User: The target is a C2 domain-containing protein from Bdelloidea.

Target sequence: MAGQLSITIVEAKALDDDDVFGGSNDAYVEVYIDDDYKQRTATISNSNNPQWNETFQFRVEPNQNHIHIKIYDDDGAAGRDAVGSAKIDLKPVKATGHFENWVKLPKLFGLGSHGQVYVCMSFQG

Starting antibody Fv: VH: QITLKESGPTLVKPTQTLTLTCTFSGFSRSINRLIISWIRQPPGKALEWLALIFMGGDDANNPSLKSRLTVTKDTSKNQVVLTMTNMDPVDTATYYCARLSIEAAFDYWGQGTLVTVSS VL: DIQMTQSPSSLSTSVGDRVTITCRASQGISNKLAWYQQKPGKAPKLLIYEASTLYSGVASRFSGSGSGTDFTFTISSLQPEDVATYFCQQGKTLPLTFGQGTKLEIK

Computed backbone of the complex, before any changes:
Amino acid sequence: MAGQLSITIVEAKALDDDDVFGGSNDAYVEVYIDDDYKQRTATISNSNNPQWNETFQFRVEPNQNHIHIKIYDDDGAAGRDAVGSAKIDLKPVKATGHFENWVKLPKLFGLGSHGQVYVCMSFQG
Amino acid sequence: QITLKESGPTLVKPTQTLTLTCTFSGFSRSINRLIISWIRQPPGKALEWLALIFMGGDDANNPSLKSRLTVTKDTSKNQVVLTMTNMDPVDTATYYCARLSIEAAFDYWGQGTLVTVSS
Amino acid sequence: DIQMTQSPSSLSTSVGDRVTITCRASQGISNKLAWYQQKPGKAPKLLIYEASTLYSGVASRFSGSGSGTDFTFTISSLQPEDVATYFCQQGKTLPLTFGQGTKLEIK
Repeated sequence: MAGQLSITIVEAKALDDDDVFGGSNDAYVEVYIDDDYKQRTATISNSNNPQWNETFQFRVEPNQNHIHIKIYDDDGAAGRDAVGSAKIDLKPVKATGHFENWVKLPKLFGLGSHGQVYVCMSFQG
Repeated sequence: QITLKESGPTLVKPTQTLTLTCTFSGFSRSINRLIISWIRQPPGKALEWLALIFMGGDDANNPSLKSRLTVTKDTSKNQVVLTMTNMDPVDTATYYCARLSIEAAFDYWGQGTLVTVSS
Repeated sequence: DIQMTQSPSSLSTSVGDRVTITCRASQGISNKLAWYQQKPGKAPKLLIYEASTLYSGVASRFSGSGSGTDFTFTISSLQPEDVATYFCQQGKTLPLTFGQGTKLEIK
């Protein structure tokens, strides 16, 4: 099912047993369906609970069933450091038209803990 | 600028225990996200992953060596320590500490230290 | 454990030539593959991660492609400073594993 996806990157928080988003992070979120077209939020400096509230639009082709988010800590001239990422299944939002929930950032090799990002999506076929 | 440096003995005898220390510095961020790994390279041979440790979490060892390896951390000294028991001449290698990124690639490496195991 | 097999084991070619090295995983690893350069007596340097993403500061003549089990590393125009051993590493599953390396020389 082809259509228009609206995705809002609302905020992030740390999980109970780890603090991925400690007060030293200058975080932003990259959002993309494929590597050719990536959009990003503004950087929120030095925050334990960054709140972006930014909305992005994507054209979704019928064979595209995932959208990616990747959180970076912006290290200025030294570059950036990836904090966490998630691959979000679009099938639920394609079926119901709406998705709104915390999305967990997967643990690398089942080790360590990562934060969560609150995401709102709507889909119009 | 993130740097890593290995330190410890360069010569050990068979059956002895090797202890290597990785000292890291230059972090401008929370150390809890740092993942430090030990990797060795026998002369002229492929690299072999030994262990990793999340500075804010758990560790994992290569199963082929698990009974011989212990990896520990000291966050107050910015150090990770590898202990490897019952050394044998086949363990002769250059030992590296390296940072593992969340993309599962090693983007920062120490210079390495050659450890020779000989009778 | 996932075995990584590189081809060729060594290669001798001329400045300006296109160089191609392949890496095959014994199981699917998605795009979780990295390429490294190592010069004698030095630590490895990361060139490419996630199969095709160029690491910061790495020259654009280096590239990578592939997914699943078959991966390719390319130097578009070989330079004298590219003499080194190149190897791949899978990052999908512990234990992390490396290819045996490809020694690149200039004839």

Advisor: The structures and binding effects are all predictions from computer-built interfaces, not measurements.

User: Numbering each chain sequentially, what does VH S30N in CDR-H1 do?

Advisor: Predicted affinity is about the same, so the starting design remains the incumbent. Serine only grazes target S24, and asparagine brushes target G22 through N25 without a firm contact. Elsewhere, VH S28 loses its hydrogen bond to target D75, and VH E103 stops packing against target K70.

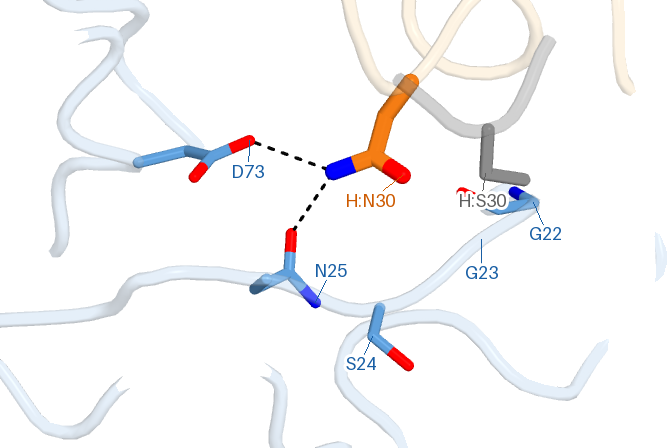
VH S30N near target G22 through N25, with the old side chain gray, the new one orange and target residues blue. Each close-up shows one of several predicted models, with close polar atoms joined by dashes; the text follows the consensus of the predictions, so the two can differ.

User: What about VH D59K in CDR-H2?

Advisor: The calculation favors it, and it becomes the incumbent. Either side chain only skims target L111, so direct contacts don't explain the gain. However, neighboring VH D58 now rests against L111 and hydrogen-bonds to the target backbone at G112, while VH R33 bonds to it at V20. The benefit may come from these adjustments, or from a more positive charge facing an acidic target.

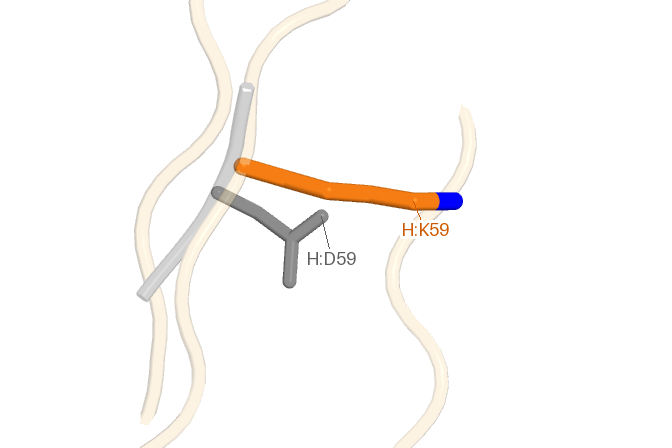
VH D59K, with no target residue close enough to be drawn.

User: How does VH S30N + S101K fare?

Advisor: This variant is expected to be a stronger binder, and both swaps carry forward. In CDR-H3, VH position 101 trades a faint contact with target L108 for a salt bridge to target D81. VH position 30 gives up a hydrogen bond to the backbone of target D19 and settles against target D16 and S24. Since S30N alone made little difference earlier, the lysine is the likelier contributor, though it isn't tested alone here.

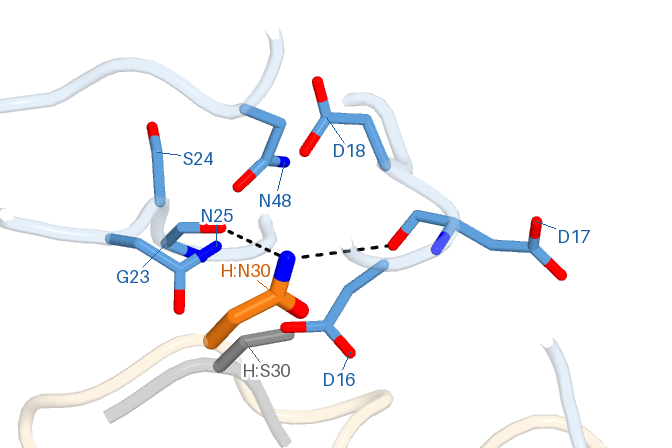
VH S30N with target D16 through D18 and G23 through N25.

User: And VL E50R in CDR-L2?

Advisor: Predicted affinity falls, so the incumbent stays. Glutamate forms a salt bridge with target K70, whereas arginine puts a positive charge beside that lysine. Attraction probably turns into repulsion: even on an acidic target, the local partner decides which charge fits.

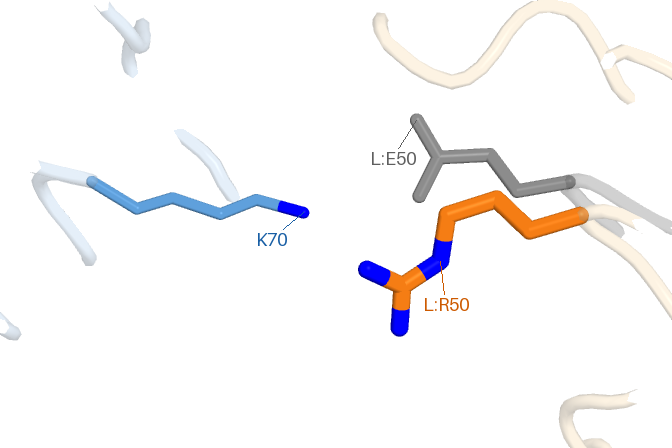
VL E50R beside target K70.

User: What happens with VL G91M in CDR-L3?

Advisor: The predicted effect is neutral, and the swap isn't kept. Despite its added bulk, methionine remains as marginal to target F109 as glycine. Elsewhere, VH N30 gains hydrogen bonds to the target backbone while VH R99 loses its salt bridge to target D81, changes that may offset each other.

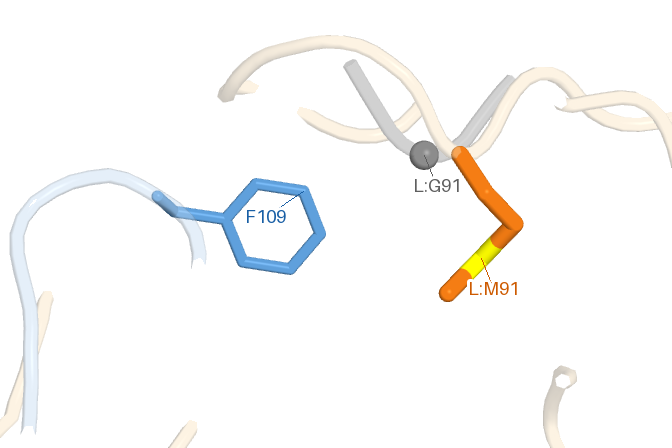
VL G91M near target F109.

User: What about VH R33Q + L52R, in CDR-H1 and CDR-H2?

Advisor: The pair is strongly disfavored by the calculation, leaving the incumbent in place. VH R33 forms salt bridges with target D16, D73 and D81. Glutamine loses these, though it still contacts target V83 and hydrogen-bonds to target N25. VH L52 hardly reaches target L111, while its replacement lies against target F109 and bonds to the backbone of L108 and F109.

The pose also shifts, and VH F54 loses contact with target L111 and G112. A charge beside that hydrophobic loop may be disruptive, but this variant can't separate the swaps.

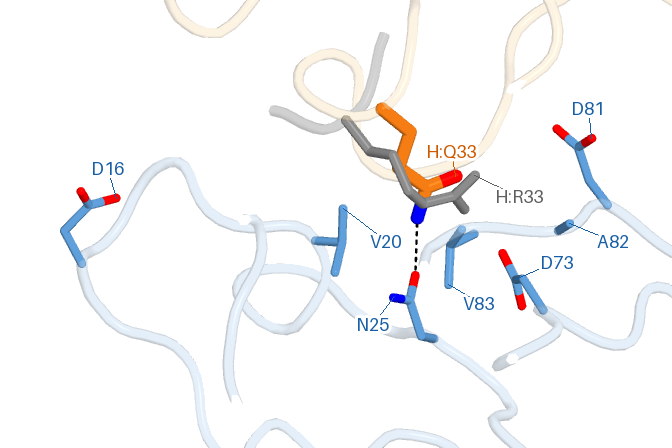
VH R33Q among target D16, V20, N25, D73, D81 and V83.

User: And VH R33L by itself?

Advisor: Predicted affinity rises, making this the incumbent. Leucine gives up the same salt bridges, plus the hydrogen bond to target N25, and nestles against target V20, D73 and V83. Nearby, VH N30 and N32 gain hydrogen bonds to the target backbone at V20 and D19, respectively.

Burying a charge means stripping away water, a cost that salt bridges don't always repay, so a nonpolar side chain may suit these valines better. This also suggests that lost salt bridges alone don't explain the previous result.

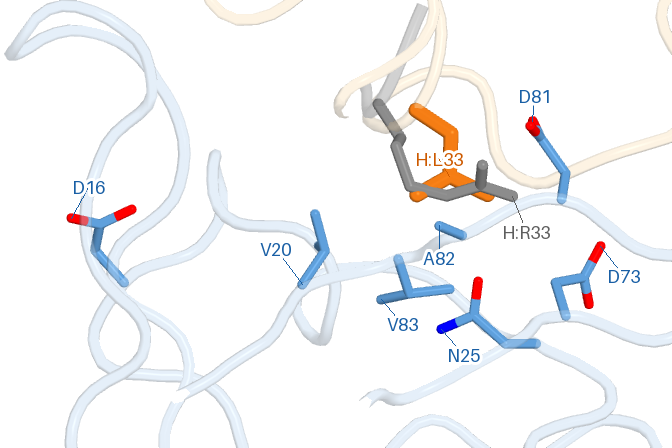
VH R33L among target D16, V20, N25, D73, D81 and V83.

User: How does VH F54I + A60L in CDR-H2 compare?

Advisor: It is expected to be a weaker binder, and neither swap is retained. Phenylalanine lies across target L108, L111 and G112, while isoleucine finds no lasting contact. VH L60 engages target L111 more fully than alanine, but VH D58 loses its hydrogen bond to target G112. Losing the broad aromatic ring is a plausible cause, although that swap isn't isolated.

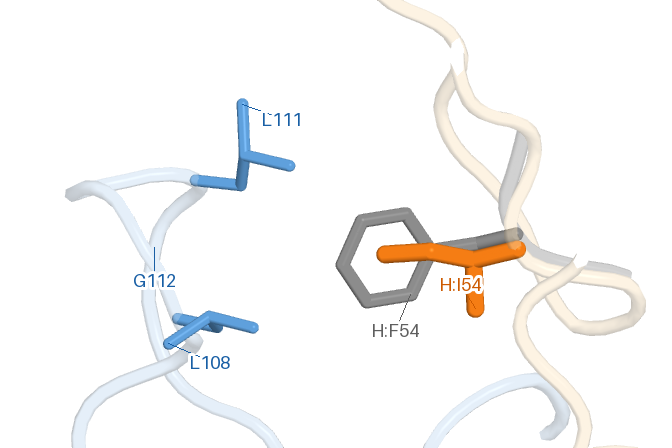
VH F54I with target L108, L111 and G112.

User: What does VH I102P do in CDR-H3?

Advisor: The predicted effect is negative, so isoleucine stays. It fits along the target strand at A82, V83 and G84, whereas proline meets D81 and A82. The flanking VH residues gain hydrogen bonds to the target backbone, but VH E103 loses its salt bridge to target K70. Proline's rigid ring may reshape the loop at the expense of that bridge and the strand packing.

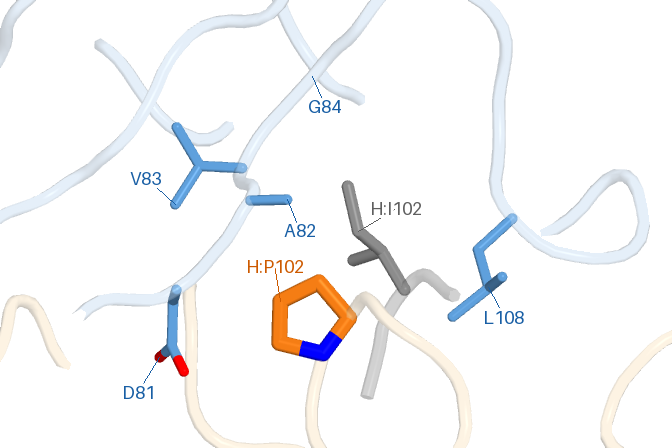
VH I102P beside target D81 through G84.

User: And VH K101H, next door?

Advisor: The calculation disfavors it, and the incumbent holds. The salt bridge to target D81 gives way to glancing contacts with target D81 and L108. Histidine is shorter and mostly uncharged at neutral pH. Together with the earlier serine, it suggests that this position benefits from lysine's reach and charge.

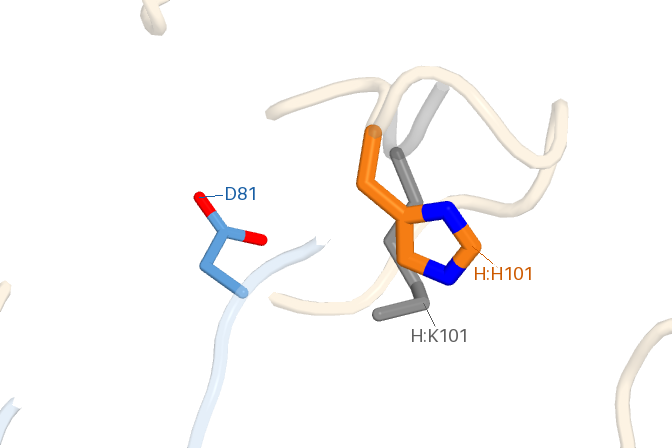
VH K101H near target D81.

User: What about VH A60V in CDR-H2?

Advisor: Predicted affinity is essentially unchanged, so alanine remains. Valine sits against target L111, which alanine scarcely reaches, but that extra hydrophobic contact apparently adds little.

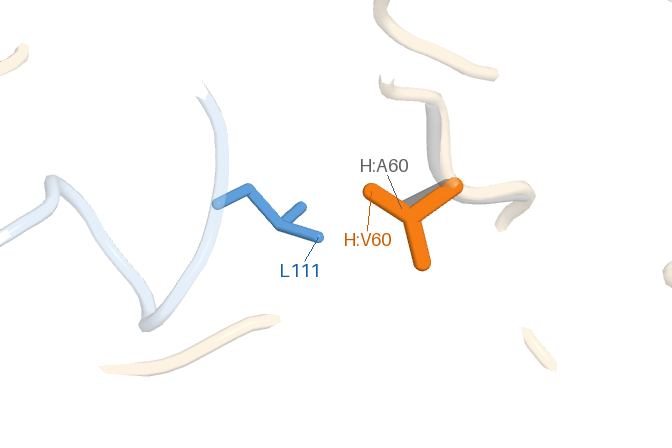
VH A60V near target L111.

User: How does VH N32H in CDR-H1 come out?

Advisor: The calculation has no real preference, and the incumbent stays. Asparagine contacts target D18 and D19 and hydrogen-bonds to the backbone of D17 and D19. Histidine drops those bonds but lies along target D18 through V20, so broader packing may compensate.

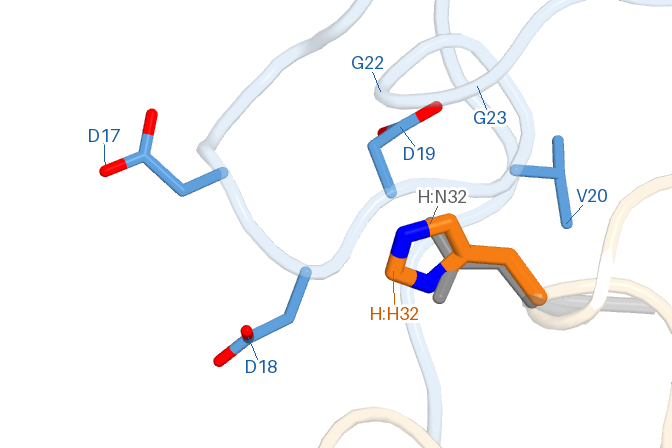
VH N32H alongside target D17 through V20.

User: And VH R29E, in the same loop?

Advisor: Predicted affinity falls sharply, and arginine is kept. It forms salt bridges with target D73 and D81 and hydrogen-bonds to the target backbone at D73 and G79. Glutamate merely brushes target S24. The losses spread, as VH N32 gives up its backbone bonds and VH L33 parts from target V20. The acidic patch probably repels glutamate, unsettling the loop.

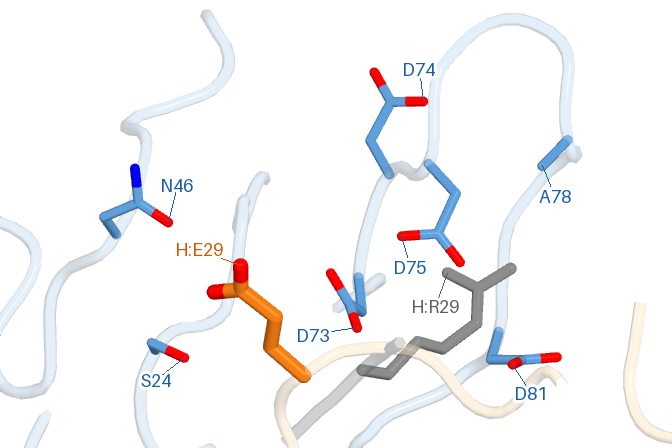
VH R29E with target S24, D73, D74, D75 and D81.

User: What does VL L94F in CDR-L3 do?

Advisor: This variant is expected to bind more weakly and is set aside. Leucine rests against target F109, and phenylalanine keeps that contact while adding target L111. The contacts don't explain the decline, though the larger ring may fit less comfortably.

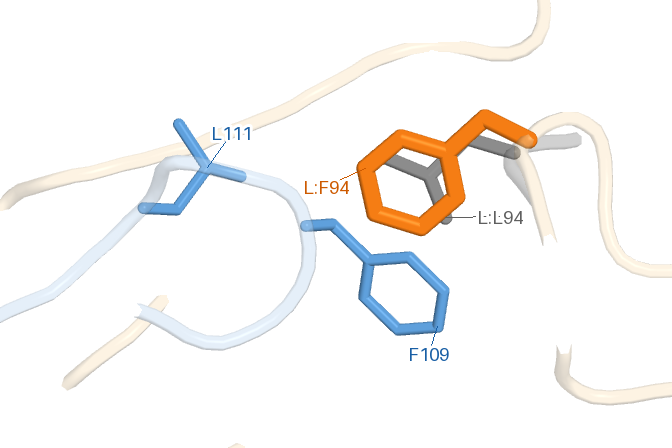
VL L94F beside target F109 and L111.

User: Which design is best overall?

Advisor: It is the incumbent carrying VH S30N + R33L + D59K + S101K, with VL unchanged. It is expected to be a far stronger binder than the start, and its interface is modelled with confidence.

Final design: VH: QITLKESGPTLVKPTQTLTLTCTFSGFSRNINLLIISWIRQPPGKALEWLALIFMGGDKANNPSLKSRLTVTKDTSKNQVVLTMTNMDPVDTATYYCARLKIEAAFDYWGQGTLVTVSS VL: DIQMTQSPSSLSTSVGDRVTITCRASQGISNKLAWYQQKPGKAPKLLIYEASTLYSGVASRFSGSGSGTDFTFTISSLQPEDVATYFCQQGKTLPLTFGQGTKLEIK

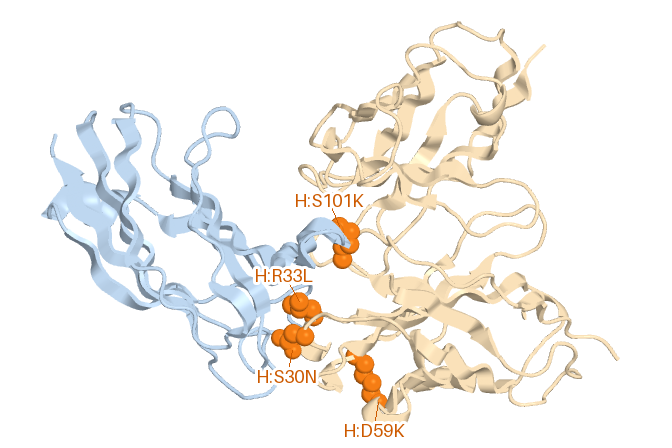
The final complex, with the target pale blue, the binder pale orange and side chains that differ from the start as orange spheres.

User: What does this target want from a binder?

Advisor: The predictions favor long, positive side chains at the acidic patch, with VH R29 meeting target D73 and D81, and VH R99 and K101 also pairing with D81. Target K70 calls for negative partners, VL E50 and VH E103. Lysine is also preferred to aspartate at VH position 59, apparently indirectly.

Nonpolar packing carries much of the remaining interface: VH L33 against target V20 and V83, VH I102 along target A82 through G84, aromatic VH F54 over target L108 and L111, and VL L94 and L96 at target F109. Polar VH N30, N32 and D58 supply hydrogen bonds to the target's loop backbones.

The calculations argue against reversing the charge at VH R29 or VL E50, histidine at VH 101, proline at VH 102 and phenylalanine at VL 94. They also disfavor VH R33Q + L52R and VH F54I + A60L as pairs, and see little gain from extra bulk at VH 60 or VL 91.